The binder covered a largely helical surface on a helix-hairpin-helix DNA-binding motif class 1 domain-containing protein from Chloroflexota, together with the adjoining loops. All structures and binding outcomes here were computed, and none was measured.

Target sequence: MKNDGIIKVFQDIADLLELKGENPYKIRAYHNVVHAIKHLPVEVEQLVAEDRLKEVPGVGEAITKKLTELVTTGRLNYYEKLKAEFPEGVTALLDIPGVGPRTAMLLVTGLGIKSIDELETVIVGGKLAGLPHVGDKTAENILHHIKAMRSRQGLVSEWQG

Starting binder, a 67-residue minibinder: SSSSRYISQAEFDALILDFLDELEEEGGSSSAARSIVDELMDKYRKNNFTREEVEDVLRRFKEELSQ

Here is the predicted structure of the unmutated complex.
Amino acid sequence: MKNDGIIKVFQDIADLLELKGENPYKIRAYHNVVHAIKHLPVEVEQLVAEDRLKEVPGVGEAITKKLTELVTTGRLNYYEKLKAEFPEGVTALLDIPGVGPRTAMLLVTGLGIKSIDELETVIVGGKLAGLPHVGDKTAENILHHIKAMRSRQGLVSEWQG
Amino acid sequence: SSSSRYISQAEFDALILDFLDELEEEGGSSSAARSIVDELMDKYRKNNFTREEVEDVLRRFKEELSQ
Repeated sequence: MKNDGIIKVFQDIADLLELKGENPYKIRAYHNVVHAIKHLPVEVEQLVAEDRLKEVPGVGEAITKKLTELVTTGRLNYYEKLKAEFPEGVTALLDIPGVGPRTAMLLVTGLGIKSIDELETVIVGGKLAGLPHVGDKTAENILHHIKAMRSRQGLVSEWQG
Repeated sequence: SSSSRYISQAEFDALILDFLDELEEEGGSSSAARSIVDELMDKYRKNNFTREEVEDVLRRFKEELSQ
């Protein structure tokens, strides 16, 4: 698994723990890991293979075990169990810049949204404005980010088509 | 490892995560330990500690919570 995928998993863990009201120092430890990985000059995969995770600031025994499992198996059981405690779609919506854990949860529980595609349809149809704490500016920002993500994804996928 | 220097915030947070994960593996709840961790963090903000001092305190709390 490449660093971007690892960052997604650990960012999701921090966000889901926040929704549970977990210990803020536990949550901050996961944010520290995300920050550290974003600044690594090499892939975490390489550090695991070379037994060099101890060189990464903020990586203790718990994080070393989780990074090693994720990199060597492509899955993290802790993450899958944590994710299963929440409605389908929450972690997909967290991919959208500007959509935090509370907003993602509101969209899923309030409108039954399970994917970015469904959210885009709801915004275009004007049905988002009825939710508390989701104003027109927020809806416009979300739609902008969804379209930007798809434009970037389409460019990468069809590079040379 | 053994160092006389003061622990950094990132090192402290990593030790707290290790402590909480160990309690969860033994059937404890991280929220049951919340007040202990809050007290330790408050002392950390007011004083400087070495890594060994923090590890020692956390080991003692873990033993106490396992009773």

The surface had two neighboring stretches, target E22 to N32 and target V56 to K66. The binder's first helix spanned both, with L17 set among target K26, A29, Y30 and I63, and with D13, D21 and E24 forming salt bridges to target R28, K66 and K26, respectively. Its second helix lay along target E22 to Y25. Each variant was built on the best design up to that point, called the incumbent, and mutations always refer to binder positions.

## Variant 1

The variant with A to D at position 10 and E to Q at position 25 showed essentially no change in predicted affinity. In the first helix, A10 had grazed target N32 and G58, whereas D10 rested against target P57. Position 25 made no lasting contact either way. Neither mutation was kept.

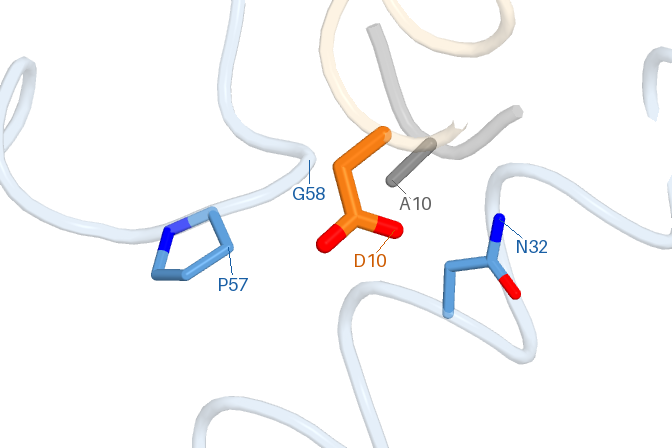
A to D at position 10 near target N32, P57 and G58, with the old side chain gray, the new one orange and target residues blue. Each close-up shows one of several predicted models, with close polar atoms joined by dashes; only those that persist from model to model count as bonds in the text.

## Variant 2

D to E at position 18, when placed in the incumbent, shifted predicted binding unfavorably. D18, in the first helix, had hydrogen-bonded to the backbone of target E61 and A62, despite the nearby negative charge of E61. The variant could not be placed reliably on the target. Since the charge was unchanged, the longer side chain probably spoiled the fit to that backbone. D18 stayed.

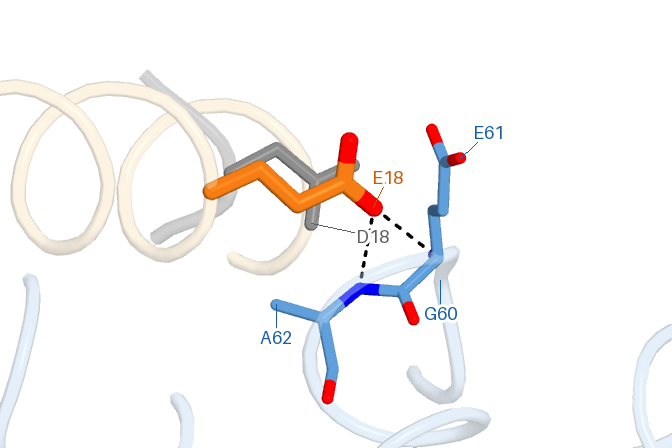
D to E at position 18, with target G60, E61 and A62.

## Variant 3

Relative to the incumbent, L to M at position 17, D to N at position 18, E to Y at position 25 and R to M at position 34 seemed to strongly disfavor complex formation in the model. Previously, L17 had occupied its central site, D18 had bonded to the target backbone, and R34 had leaned on target N23 and P24. No dependable complex emerged, so the loss could not be traced to any one mutation. All were dropped.

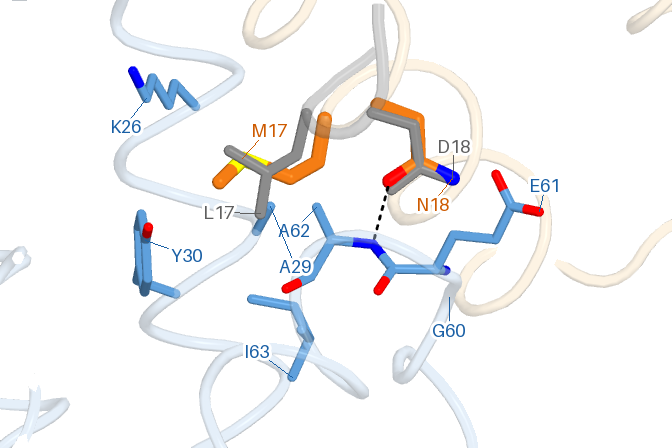
L to M at position 17 and D to N at position 18, with target K26, A29, Y30, E61, A62 and I63.

## Variant 4

Within the binder, A to P at position 10 together with M to F at position 41 increased predicted affinity. On the second helix, M41 had touched target Y25, while F41 reached both Y25 and R28. P10 lightly brushed target N32, P57 and G58, and binder D13 settled against R28. An aromatic ring may suit the flat faces of tyrosine and arginine, but the two mutations were not separated. This variant became the incumbent.

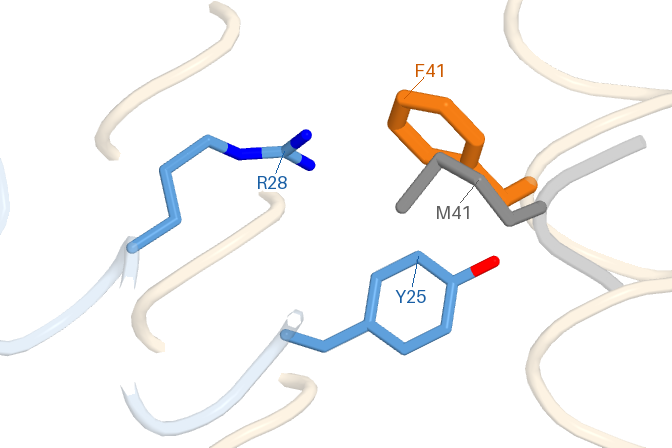
M to F at position 41, with target Y25 and R28.

## Variant 5

The variant with V to L at position 37 gave about the same computed affinity. Both side chains lay against target Y25 from the second helix, so the larger one found no new partner, while binder L17 lost touch with target A62. V37 was retained.

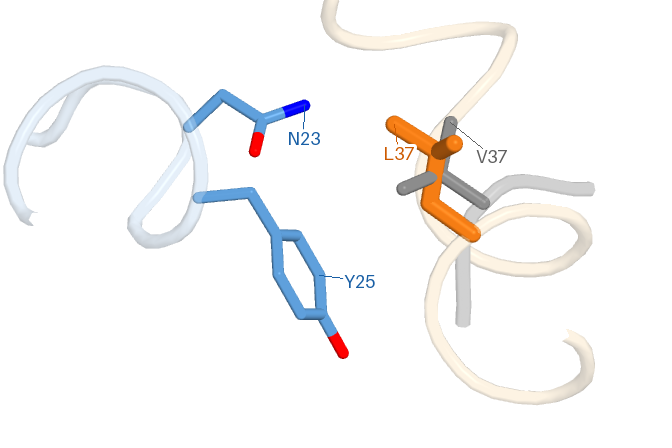
V to L at position 37, with target N23 and Y25.

## Variant 6

Placing D to P at position 21 in the incumbent shifted predicted binding sharply for the worse. D21 had touched target A62 and paired with K66. P21 did neither, and the salt bridge from binder E24 to target K26 also disappeared. Proline lacks the backbone NH needed within a helix, so it probably distorted this part of the first helix. It was discarded.

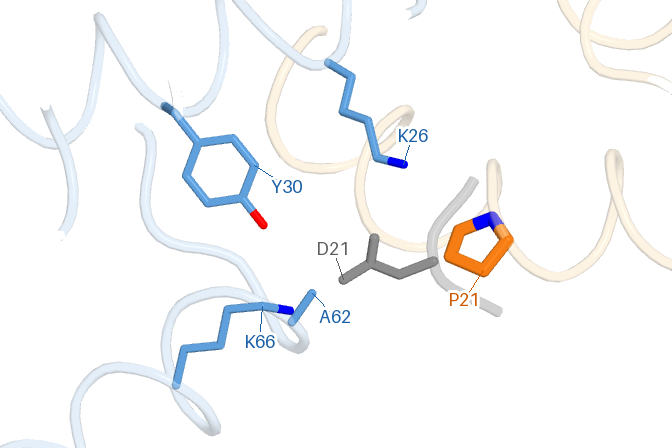
D to P at position 21, with target K26, Y30, A62 and K66.

## Variant 7

Compared with the incumbent, L to N at position 20 was predicted to disfavor complex formation. L20, in the first helix, had nestled against target N23 and K26, whereas N20 only skimmed N23. Binder R34 also moved from target P24 to N23. The polar amide was presumably a poor substitute for leucine along the hydrocarbon stem of K26, and L20 stayed.

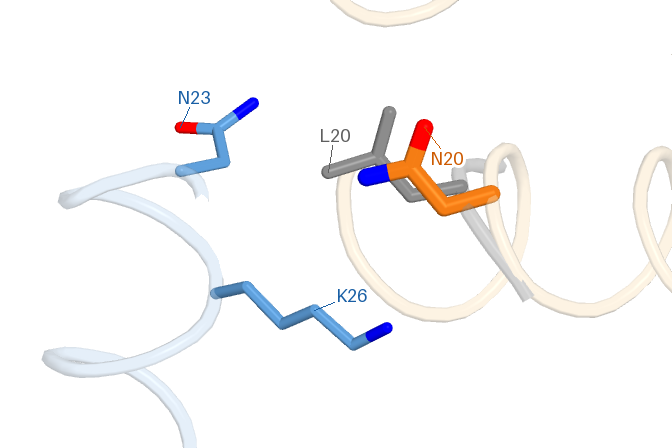
L to N at position 20, with target N23 and K26.

## Variant 8

The D to N change at position 21 did not appreciably alter modelled affinity. N21 gave up the salt bridge to target K66 and made only faint contact with K26, A62 and K66. That bridge thus looked dispensable, which suggested that proline had done its damage through the backbone. The incumbent kept D21.

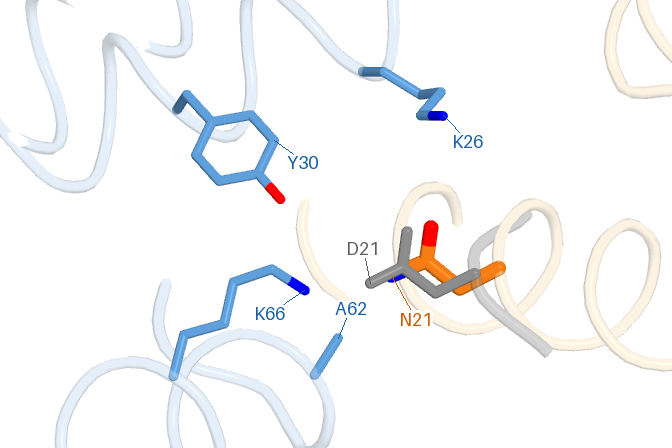
D to N at position 21, with target K26, Y30, A62 and K66.

## Variant 9

The variant with E to Y at position 11, L to V at position 17, L to W at position 20 and S to L at position 30 showed a loss in predicted affinity. V17 still reached target K26 and I63 but no longer A29, Y30 or A62. W20 kept leucine's partners and added a hydrogen bond to target E22, Y11 grazed target P57 and G58, and L30 lost serine's faint contact with E22. An underfilled site at position 17 was a plausible but unisolated cause. None was kept.

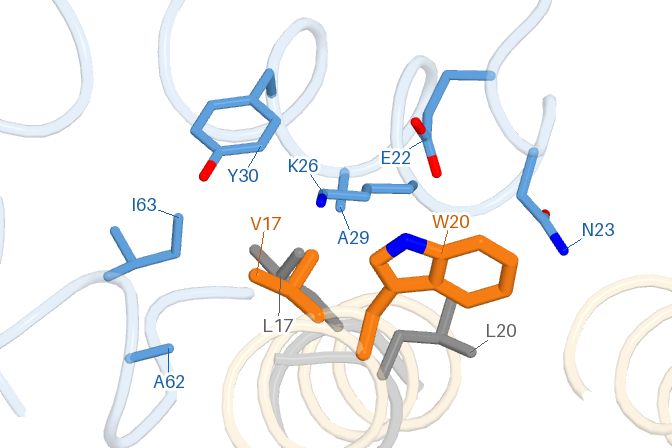
L to V at position 17 and L to W at position 20, with target E22, N23, K26, A29, Y30, A62 and I63.

## Variant 10

P to G at position 10, introduced into the incumbent, moved computed binding in an unfavorable direction. Of proline's light contacts with target N32, P57 and G58, only the last survived. Binder D13 also eased away from target R28, and L17 from A62. Glycine offers no side chain and tends to loosen helices, and either could have mattered. P10 remained.

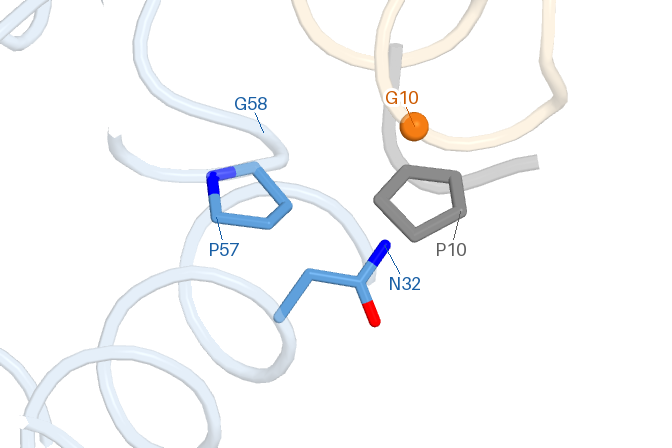
P to G at position 10, with target N32, P57 and G58.

## Variant 11

Relative to the incumbent, R to K at position 34 seemed to leave modelled complex formation unaffected. R34, on the second helix, had rested on target P24, and K34 just brushed N23 and P24. Arginine's particular head group apparently added little here. The mutation was not adopted.

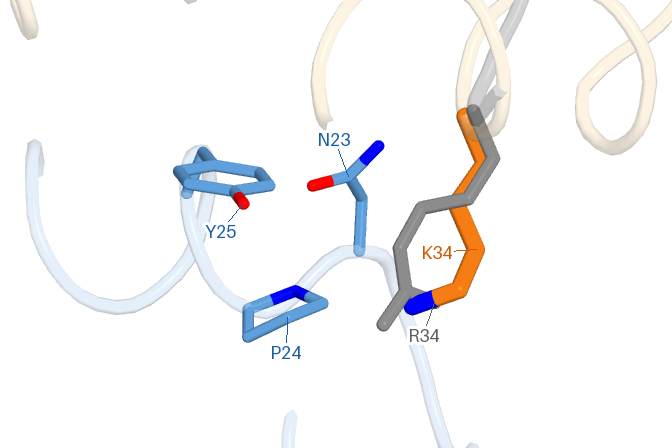
R to K at position 34, with target N23, P24 and Y25.

## Variant 12

Together, S to R at position 2, Q to E at position 9, E to D at position 11 and D to E at position 21 increased the binder's predicted affinity. D11 hydrogen-bonded to the backbone of target G58, where E11 had made no lasting contact. The longer E21 kept the bridge to target K66 and exchanged contact with A62 for a hydrogen bond to Y30. R2 stayed clear of the target, and E9 grazed target R28 as glutamine had. The new hydrogen bonds offered a likely explanation, though no mutation was tested alone. All four entered the incumbent.

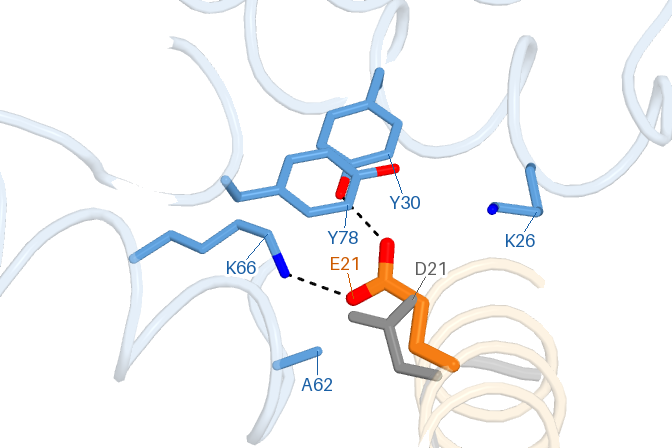
D to E at position 21, with target K26, Y30, A62, K66 and Y78.

## Variant 13

The variant with D to E at position 13 and L to A at position 20 came out with lower predicted affinity. E13 preserved the salt bridge to target R28 and the hydrogen bond to N32, but leaned on R28 instead of A29. A20 touched target K26 and lost N23. Removing leucine's bulk may have been costly, in line with the asparagine result, but E13 could also have contributed. Both were dropped.

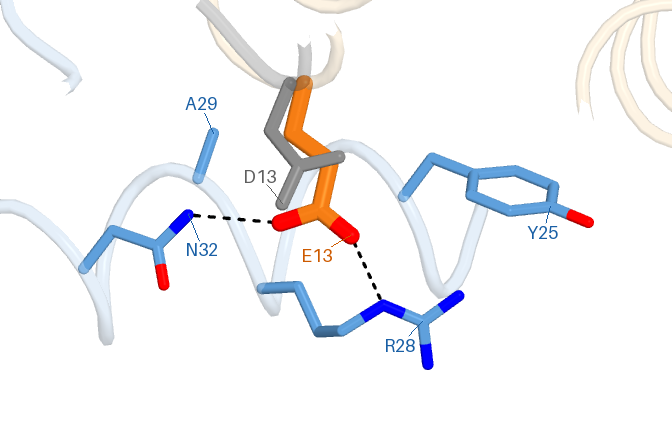
D to E at position 13, with target Y25, R28, A29 and N32.

## Variant 14

R to L at position 34, when placed in the incumbent, left predicted binding about where it was. L34 lay against target Y25 as well as P24, and binder S30 gained hydrogen bonds to target E22 and N23. Binder R45, however, came near the similarly charged target R28. A positive charge seemed unnecessary at position 34, but R34 was retained.

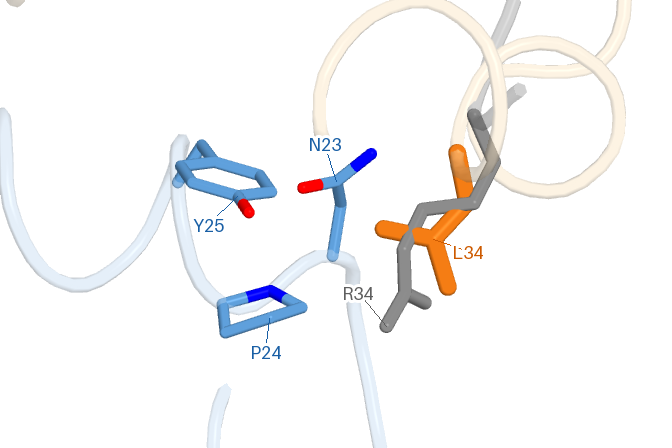
R to L at position 34, with target N23, P24 and Y25.

## Variant 15

Against the incumbent, D to Y at position 13 was predicted to favor complex formation. The salt bridge to target R28 and the hydrogen bond to N32 gave way to a ring lying across Y25, R28 and A29. Binder I16 and R34 also gained contact with Y25, while F41 lost R28. Covering this patch with a largely nonpolar side chain was apparently worth more than the polar pairings. Y13 was carried forward.

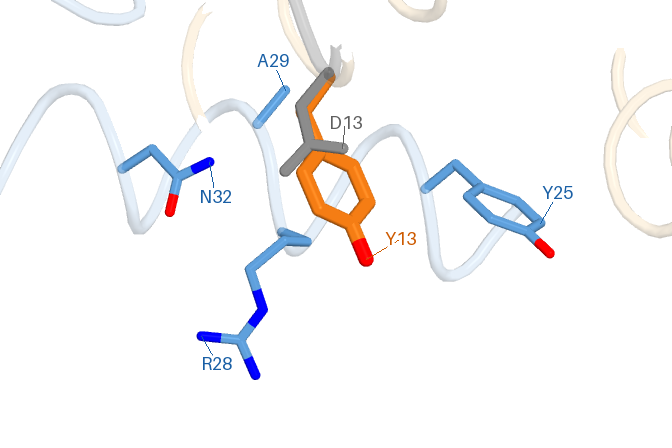
D to Y at position 13, with target Y25, R28, A29 and N32.

## Variant 16

Within the binder, the D to Y change at position 38 decreased computed affinity. D38, on the second helix, had both touched target Y25 and hydrogen-bonded to it. Y38 kept only the touch, and binder R34 lost its hold on target P24 and Y25. The missing bond, or crowding by the ring, could explain the loss. D38 stayed.

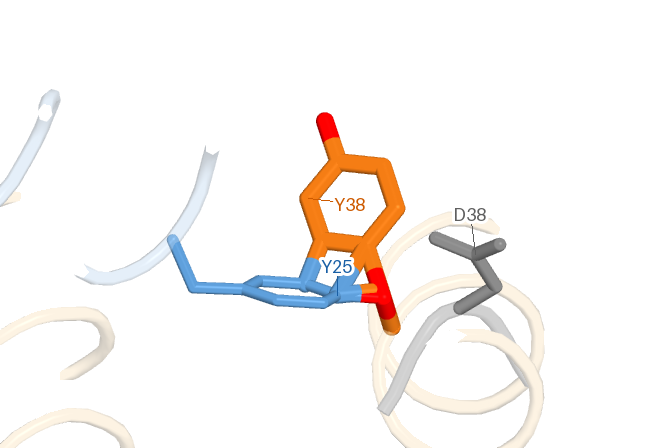
D to Y at position 38, with target Y25.

## Variant 17

The variant with D to N at position 11, Y to D at position 13, I to L at position 16 and N to I at position 48 showed a large loss in predicted affinity. N11 kept the bond to target G58, L16 still met Y25, and position 48 remained off the interface. D13 recovered its polar links to target R28 and N32 but did not reach Y25, and binder L20 lost target K26. Undoing the tyrosine gain probably contributed, without necessarily explaining the whole drop. The set was rejected.

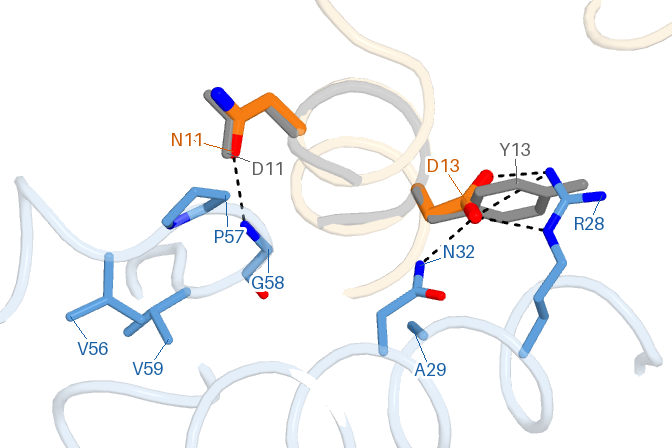
Y to D at position 13 and D to N at position 11, with target R28, A29, N32, P57 and G58.

## Variant 18

Y to I at position 13, set into the incumbent, left modelled binding roughly unchanged. I13 covered target R28 and A29, although neither it nor binder R34 reached Y25. This suggested that nonpolar bulk over R28 and A29 mattered more than an aromatic ring. The incumbent kept Y13.

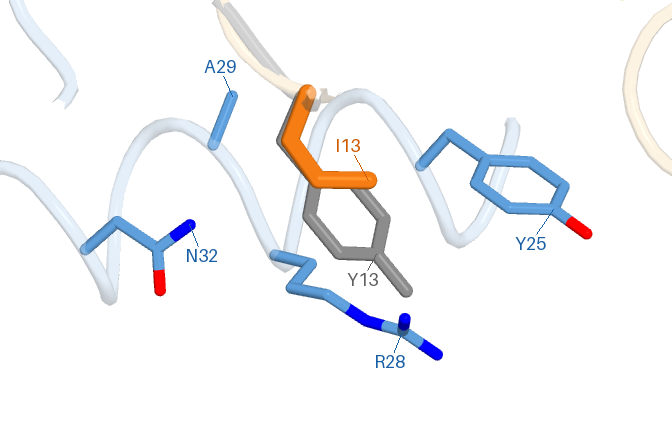
Y to I at position 13, with target Y25, R28, A29 and N32.

## Variant 19

Relative to the incumbent, D to N at position 11, D to F at position 18, L to N at position 20 and D to N at position 38 seemed to greatly disfavor predicted complex formation. N11 still bonded to target G58. F18 lay against target E61 and A62 but could not hydrogen-bond to their backbone, N20 only skimmed target N23, and N38 lost Y25 altogether. Binder I16 and R34 also let go of Y25. Several losses probably added up, and none of the mutations was kept.

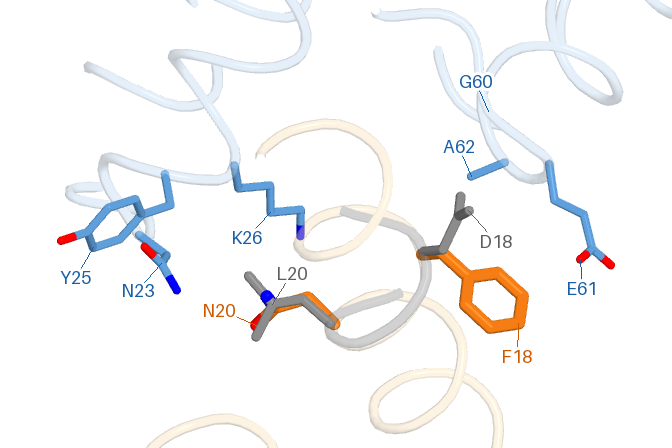
D to F at position 18 and L to N at position 20, with target N23, Y25, K26, E61 and A62.

## The resulting design and its interface

The best design was variant 15, which also carried the mutations of variants 4 and 12. Its predicted binding was far better than that of the starting binder, and its interface was modelled with confidence.

Final sequence: SRSSRYISEPDFYALILDFLEELEEEGGSSSAARSIVDELFDKYRKNNFTREEVEDVLRRFKEELSQ

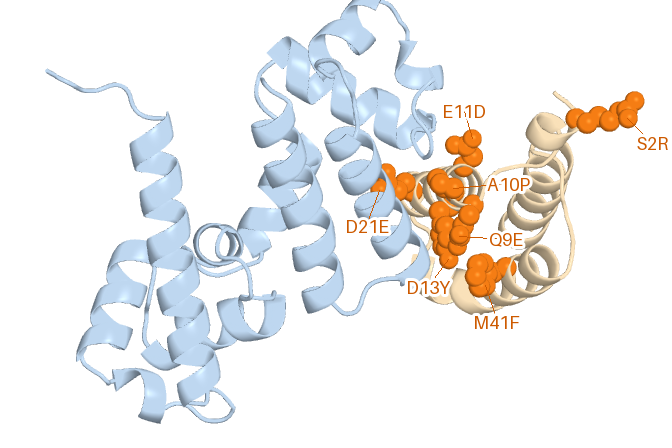
The whole final complex, with the target pale blue, the binder pale orange and side chains that differ from the start as orange spheres.

The predictions favored a nonpolar core along the binder's first helix: tyrosine or isoleucine at position 13 over target R28 and A29, leucine at 17 among target K26, A29, Y30, A62 and I63, and leucine at 20 against target N23 and K26. Position 17 was only ever changed alongside others, so its case rested mainly on its contacts. Binder I16, R34, V37, D38 and F41 surrounded target Y25, with room for alternatives at 34 and 37.

Around that core, the predictions favored well-placed hydrogen-bond acceptors, most clearly aspartate at 18 for the backbone of target E61 and A62, and aspartate at 38 for Y25. D11 at target G58 and E21 at target Y30 and K66 had support only as part of a group, as did the pairing of P10 and F41. The predictions argued against proline at 21, glycine at 10, asparagine at 20, tyrosine at 38 and even the conservative glutamate at 18. On this surface, nonpolar coverage and hydrogen-bond fit appeared to count for more than the salt bridges to target R28 and K66.